# Shaping a nanobody against serine O-acetyltransferase

Our starting design is a 118-residue nanobody that sits against a helix and neighbouring loops of bacterial serine O-acetyltransferase. Nothing here is measured: every structure and outcome is a computed prediction.

Target sequence: MTGAGSGPKIDPEAWIAPGAHVLGDVHVGPRSSIWFGTVVRGDVHAVRIGAGTNLQDLCVVHVTRDRFPAVVGDDVTVGHHATIHGCTVRDGALVGIGAIVLDGADVGEGALVAAGALVPPGMKVPDGALVMGSPARVVRTLSEAERELQREQARHYAELAARYARGGAP

Starting design: QVQLQESGGGLVQPGGSLRLSCAASGFTFDNASMSWVRQAPGEGREWVSSILVLTGSTYYADSVKGRFTIARDNVKNTLYLLMDSLKSDDTAVYYCARLDFDIQEISWGQGTQVTVSS

Co-folded model of the target and the binder:
Amino acid sequence: MTGAGSGPKIDPEAWIAPGAHVLGDVHVGPRSSIWFGTVVRGDVHAVRIGAGTNLQDLCVVHVTRDRFPAVVGDDVTVGHHATIHGCTVRDGALVGIGAIVLDGADVGEGALVAAGALVPPGMKVPDGALVMGSPARVVRTLSEAERELQREQARHYAELAARYARGGAP
Amino acid sequence: QVQLQESGGGLVQPGGSLRLSCAASGFTFDNASMSWVRQAPGEGREWVSSILVLTGSTYYADSVKGRFTIARDNVKNTLYLLMDSLKSDDTAVYYCARLDFDIQEISWGQGTQVTVSS
């Protein structure tokens, strides 16, 4: 199922919450966190998750055999109940609560996929774009301030995950 | 509803100091950040500084680091921006913003004008 290294490669500074499942060909970078009930399954292709990234509760990350890996960059926020399937989500992006991102889609750096949006297969979301709806459409470009506030979301979750890892979360 | 109201703006000479305030209401325990964001005439909004409410961590744009200080008074539920060594390119409308980390929504204040002019 996984390659020669057997199970996932999870950085010691990453946090995997109770009830989360991470299996197969999965790399998770430092300060990243995978929250309660989330499934990351790199069984039929690779999953790569960068540094400082948070996959909030009940997310699904899956892949398409031989065709589409899942690649999530650095400082990405993937909101509660989102689906990341066979796609690329670039550094600093935010995938909103309940959003769906499908095979071959490319969510640009610092882009925002609105809550509940469906990014259809192969869609290229420009850097810093806000996309909304099902199917998603570009509605505007985020301001520099909005992109920085989006990065704060990722920093917050990294700090929060570090507290959970030390046994101190509420 | 979250309500944010800025005050303390005005006209000041280069090198001067100013303290901005943002009175906040309409929210409880706050898994959020509070931020200052500014907009100069004809420009987009530029992030200035933030404080993470739960941890107290503070962050600054490079353009203001060492000159501006963000602070929060938990008793008064008020956010401050202490601005020192002001320059003409600090002239802008300054907005208070709150990012709710649980629902991923930003609430904005109405803004207060800061003008740095000799």

Numbering runs sequentially along each chain, following no antibody scheme. The binder's framework rests on target Glu144, Ala145, Glu148 and Leu149. Further along that helix, CDR1 and CDR2 hydrogen-bond to Glu152, His156 and Glu159, while CDR3 bridges the helix and the target's loop residues Leu94 and Ile97.

## Mutant 1

In CDR3, Asp100 has no lasting contact, Asp102 grazes target His80, Ile97 and Tyr157, and Ile103 brushes Ile97. Would aspartate 100 to threonine, aspartate 102 to arginine and isoleucine 103 to leucine help or hurt?

Result: Hurt, badly, in the prediction. No reliable pose emerges, which such faint original contacts do not explain.

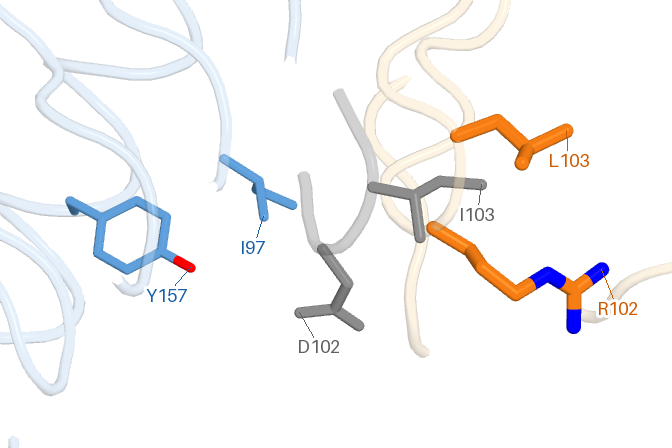
Substitutions to Arg102 and Leu103, overlaid on the earlier pose near Ile97 and Tyr157, with old side chains gray, new ones orange and target residues blue. Here and below, any dashes link polar atoms that lie close in one sampled model; the description keeps to bonds found in a majority of the models.

## Mutant 2

Binder Met34, in CDR1, makes no steady target contact. Is methionine 34 to leucine positive, negative or null for predicted affinity?

Result: Positive, most likely, and it becomes the running best. Leucine makes no steady contact either, so the interface offers no explanation.

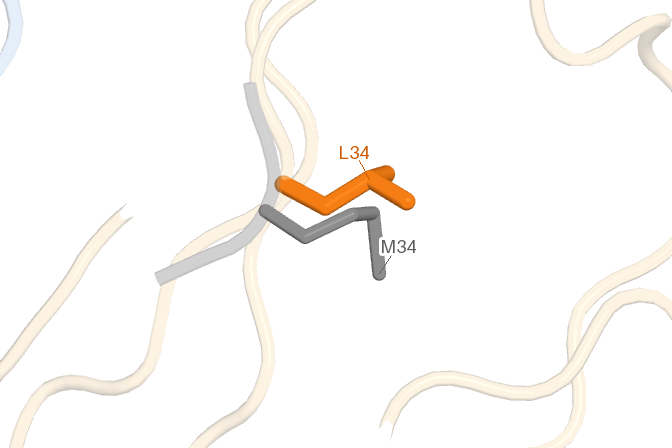
Methionine 34 to leucine, with no target residue close enough to draw.

## Mutant 3

Asn31, in CDR1, hydrogen-bonds to target His156 and rests against it. How does asparagine 31 to serine affect the bound state?

Result: The modelled complex is destabilised. Serine only grazes His156, probably being too short to keep the bond.

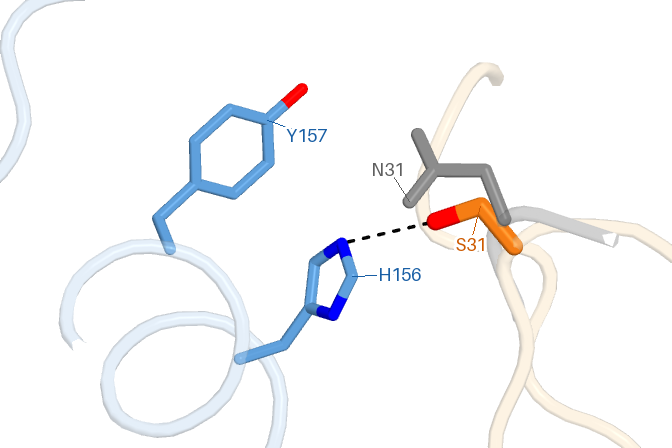
Asparagine 31 to serine, beside target His156 and Tyr157.

## Mutant 4

In CDR2, Ser50 hydrogen-bonds to target Glu152 and Leu54 leans on His156. Is serine 50 to leucine with leucine 54 to tyrosine an upgrade?

Result: No, a steep predicted downgrade, with no convincing pose. Leucine cannot hydrogen-bond to Glu152, a plausible cause, though the tyrosine may contribute.

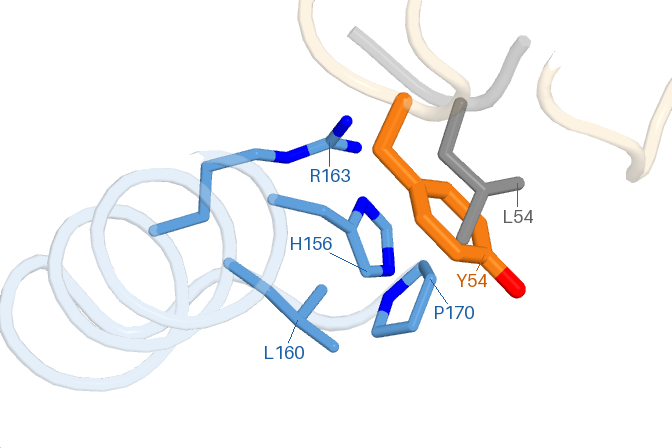
Leucine 54 to tyrosine, overlaid on the earlier pose near target His156, Leu160 and Arg163.

## Mutant 5

Gln104, in CDR3, touches target Leu94 and hydrogen-bonds to Ile97's backbone. Would glutamine 104 to arginine help or hurt?

Result: It is predicted to hurt severely. The binder's placement becomes uncertain; perhaps a long, charged side chain cannot fit against these loops.

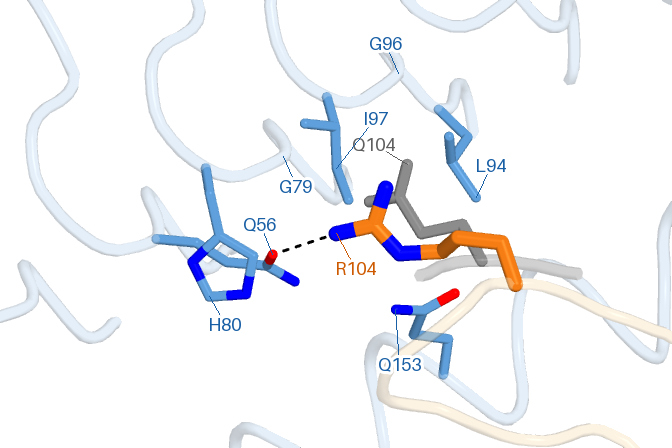
Glutamine 104 to arginine, among target Gln56, Leu94 and Ile97.

## Mutant 6

Binder Asn31 and Leu52 both meet target His156, and Ile103 brushes Ile97. How would you rate asparagine 31 to aspartate, leucine 52 to phenylalanine and isoleucine 103 to threonine?

Result: Positive for predicted affinity, and all three join the running best. Asp31 keeps the His156 bond, Thr103 still brushes Ile97, and Phe52 spreads across target Glu152, Arg155, His156 and Glu159. That coverage may outweigh losing Leu54's packing and Gln104's bond to Ile97, but no substitution is tested alone.

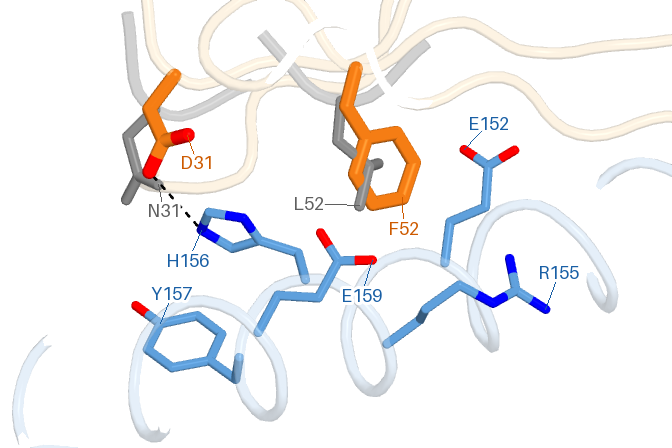
Substitutions to Phe52 and Asp31, near target Glu152, Arg155, His156 and Glu159.

## Mutant 7

Binder Asp31 bonds to target His156, Phe52 covers the helix, and Gln104 touches Leu94. What do aspartate 31 to tyrosine, phenylalanine 52 to isoleucine and glutamine 104 to histidine do to the bound state?

Result: They strongly destabilise the computed complex. Tyr31 trades its bond for contact with target Pro170, Ile52 reaches only His156 and Glu159, and His104 meets Leu94 and Gln153. A looser hold on the helix is the likely cost.

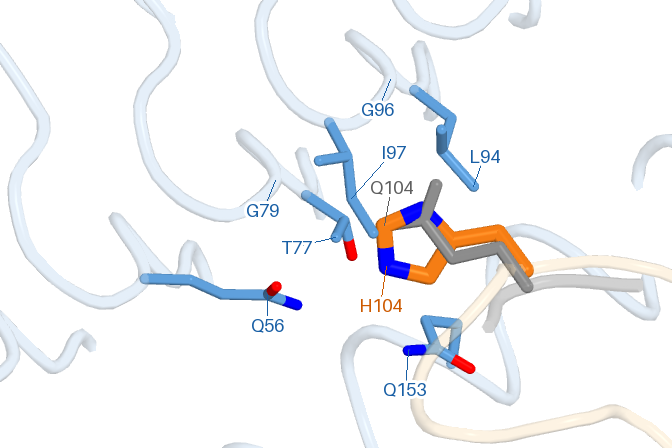
Glutamine 104 to histidine, near target Leu94 and Gln153.

## Mutant 8

Binder Phe52 lies along the helix, and Phe101, in CDR3, covers target Glu152, Gln153 and His156. Is phenylalanine 52 to asparagine with phenylalanine 101 to glutamate an upgrade?

Result: No, a large predicted downgrade. Both newcomers hydrogen-bond to His156, and Asn52 also to Glu159, but binder Ser50 loses its Glu152 bond. These polar contacts apparently cannot replace two rings.

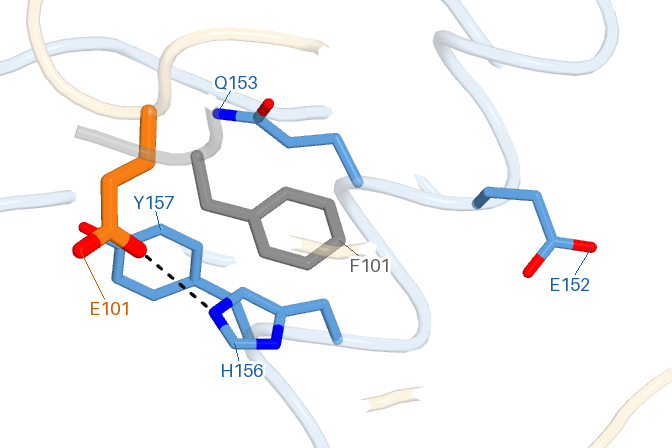
Phenylalanine 101 to glutamate, beside target Glu152, Gln153 and His156.

## Mutant 9

Again binder Phe52 spans the helix and Gln104 touches target Leu94. Would phenylalanine 52 to tyrosine with glutamine 104 to histidine help or hurt?

Result: Help, by prediction, giving a new running best. Tyr52 packs against target Glu152 and His156 and hydrogen-bonds to Arg155. His104 bonds to target Gln56 and nestles against Leu94, Ile97 and Gln153. Rings that also hydrogen-bond seem to suit both sites, though mutant 7 shows that His104 guarantees nothing.

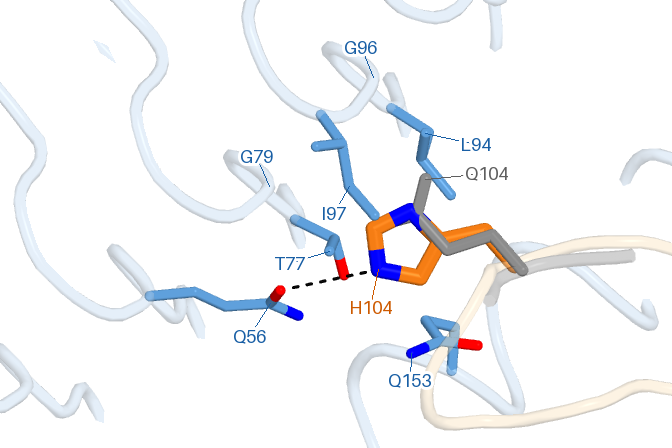
Glutamine 104 to histidine, among target Gln56, Leu94, Ile97 and Gln153.

## Mutant 10

Those rings now bond to target Arg155 and Gln56. How would you rate tyrosine 52 to threonine with histidine 104 to isoleucine?

Result: Strongly negative for expected affinity. Thr52 bonds to target Glu159 instead, Ile104 keeps only Leu94, and binder Arg45 and Tyr59 lose hydrogen bonds. Extra packing by binder Leu54 apparently cannot compensate.

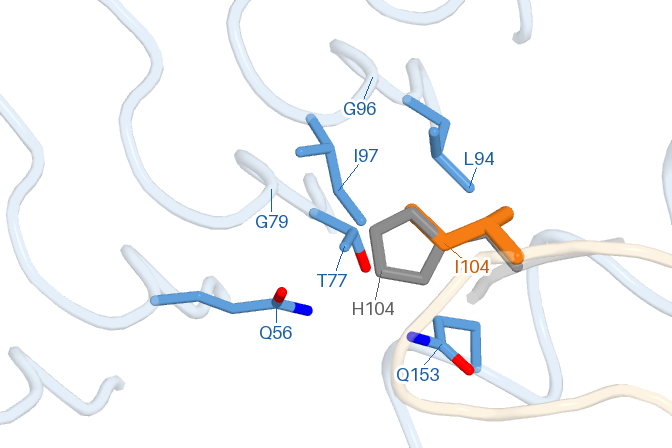
Histidine 104 to isoleucine, near target Gln56 and Leu94.

## Mutant 11

Binder Ser50 bonds to target Glu152, Tyr59 engages Arg155 and Glu159, and Phe101 covers Gln153 and His156. How do serine 50 to aspartate, tyrosine 59 to methionine and phenylalanine 101 to serine affect the bound state?

Result: It is greatly destabilised in the model, leaving no dependable pose. Aspartate probably repels Glu152, and two aromatic contacts are removed at once.

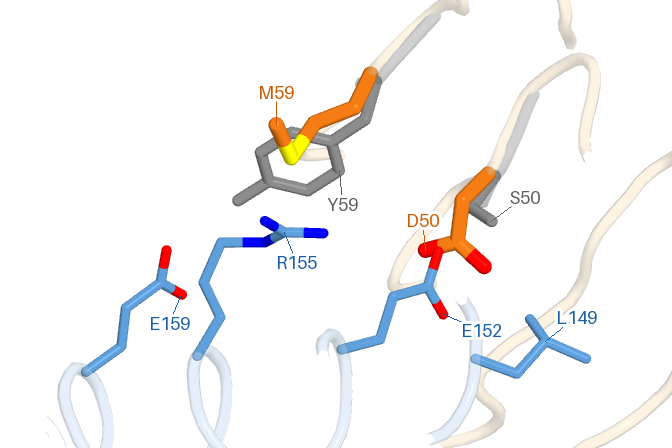
Substitutions to Met59 and Asp50, overlaid on the earlier pose near target Glu152, Arg155 and Glu159.

## Mutant 12

Ser35, in CDR1, just skims target Leu149 and Glu152. Is serine 35 to lysine an upgrade?

Result: No, a sharp predicted downgrade. Lysine packs against both and forms a salt bridge with Glu152, yet binder Tyr59 loses Arg155 and Glu159. Accommodating the longer chain may shift CDR2, costing more than the bridge earns.

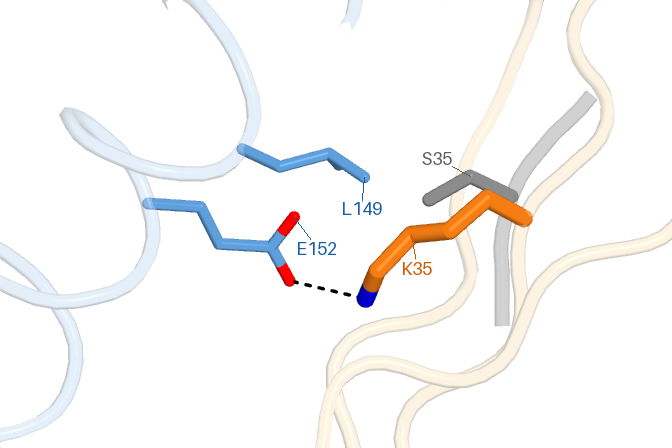
Serine 35 to lysine, beside target Leu149 and Glu152.

## Mutant 13

Binder Ser33 bonds to target Glu152, Tyr52 bonds to Arg155, and Phe101 covers Gln153 and His156. Would serine 33 to aspartate, tyrosine 52 to arginine and phenylalanine 101 to tyrosine help or hurt?

Result: Hurt, the model predicts. Tyr101 preserves its predecessor's contacts, but Asp33 loses the Glu152 bond. Arg52 pairs with target Glu159 while approaching the like-charged Arg155, and binder Tyr59 loses both. Misplaced charge is a reasonable suspect.

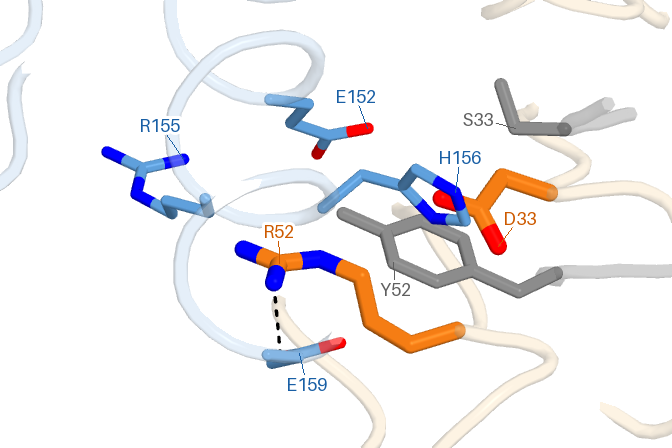
Substitutions to Arg52 and Asp33, near target Glu152, Arg155 and Glu159.

## Mutant 14

Ile106, in CDR3, rests on target Leu149. Is isoleucine 106 to methionine positive, negative or null for predicted affinity?

Result: Null, most likely, so isoleucine stays. Methionine keeps Leu149 and adds target Glu146, suggesting that either hydrophobic chain suffices.

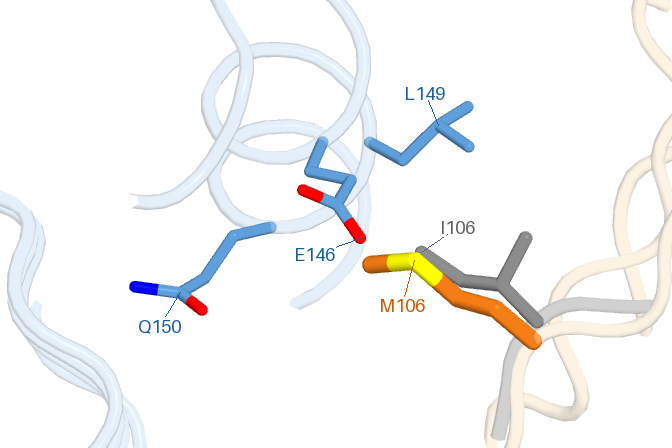
Isoleucine 106 to methionine, beside target Glu146 and Leu149.

## Mutant 15

Binder Ser33 hydrogen-bonds to target Glu152. What does serine 33 to glutamine do to the bound state?

Result: The predicted complex is heavily destabilised. Glutamine bonds instead to target His156 and Leu149's backbone, while binder His104 loses Ile97. A short hydroxyl seems better placed to serve Glu152.

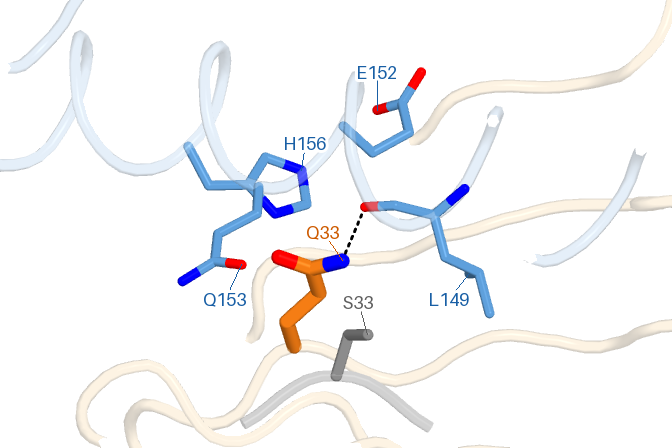
Serine 33 to glutamine, near target Leu149, Glu152 and His156.

## Mutant 16

Binder Asp31, Tyr52 and His104 bond to target His156, Arg155 and Gln56, respectively. Are aspartate 31 to asparagine, tyrosine 52 to isoleucine and histidine 104 to glutamine together an upgrade?

Result: No, a major predicted downgrade. Asn31 keeps its bond, but Ile52 touches only target Glu152, and Gln104 holds just Leu94 and Ile97's backbone. Losing both rings probably matters most.

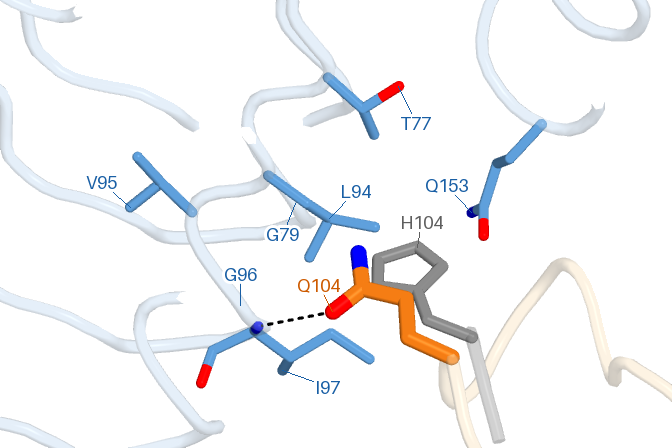
Histidine 104 to glutamine, near target Leu94, Ile97 and Gln153.

## Mutant 17

Thr55, in CDR2, now lacks steady contact, while Phe101 covers target Gln153 and His156, and His104 bonds to Gln56. Would threonine 55 to tryptophan, phenylalanine 101 to histidine and histidine 104 to leucine help or hurt?

Result: They are expected to hurt greatly. Trp55 gains target Glu159, Leu160 and Arg163, and His101 keeps both partners, but Leu104 loses Gln56 and Ile97. That loss, or the more polar ring at 101, may be responsible.

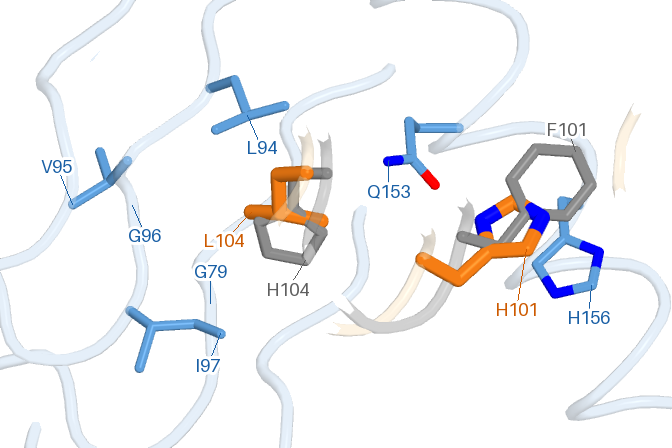
Substitutions to Leu104 and His101, near target Leu94, Ile97, Gln153 and His156.

## What does this target want?

The best design is mutant 9, predicted to bind far better than the start. It carries Asp31, Leu34, Tyr52, Thr103 and His104.

Final design: QVQLQESGGGLVQPGGSLRLSCAASGFTFDDASLSWVRQAPGEGREWVSSIYVLTGSTYYADSVKGRFTIARDNVKNTLYLLMDSLKSDDTAVYYCARLDFDTHEISWGQGTQVTVSS

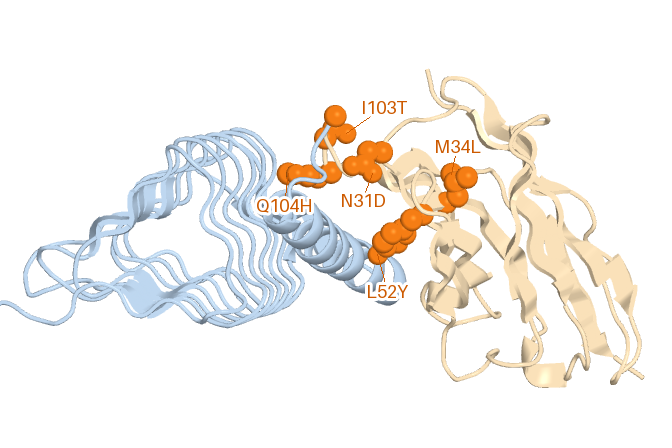
The final complex, with the target pale blue, the binder pale orange and substituted side chains as orange spheres.

The predictions favor aromatic rings at binder positions 52, 59 and 101, lying along the target helix from Glu152 to Glu159. They favor histidine at 104, where it can both pack against the target's loops and hydrogen-bond to Gln56. Small serines at 33 and 50 serve target Glu152, and aspartate or asparagine at 31 reaches His156. Hydrophobic side chains at 99 and 106 cover target Leu149, while framework Val37, Arg45 and Trp47 hold the region around Ala145. Leucine is preferred at 34 without steady contact.

Many of these preferences come from combined substitutions and remain inferences. With that caution, the predictions argue against removing the rings, placing arginine at 104, or crowding target Glu152 with larger or charged side chains, even when a new hydrogen bond or salt bridge results.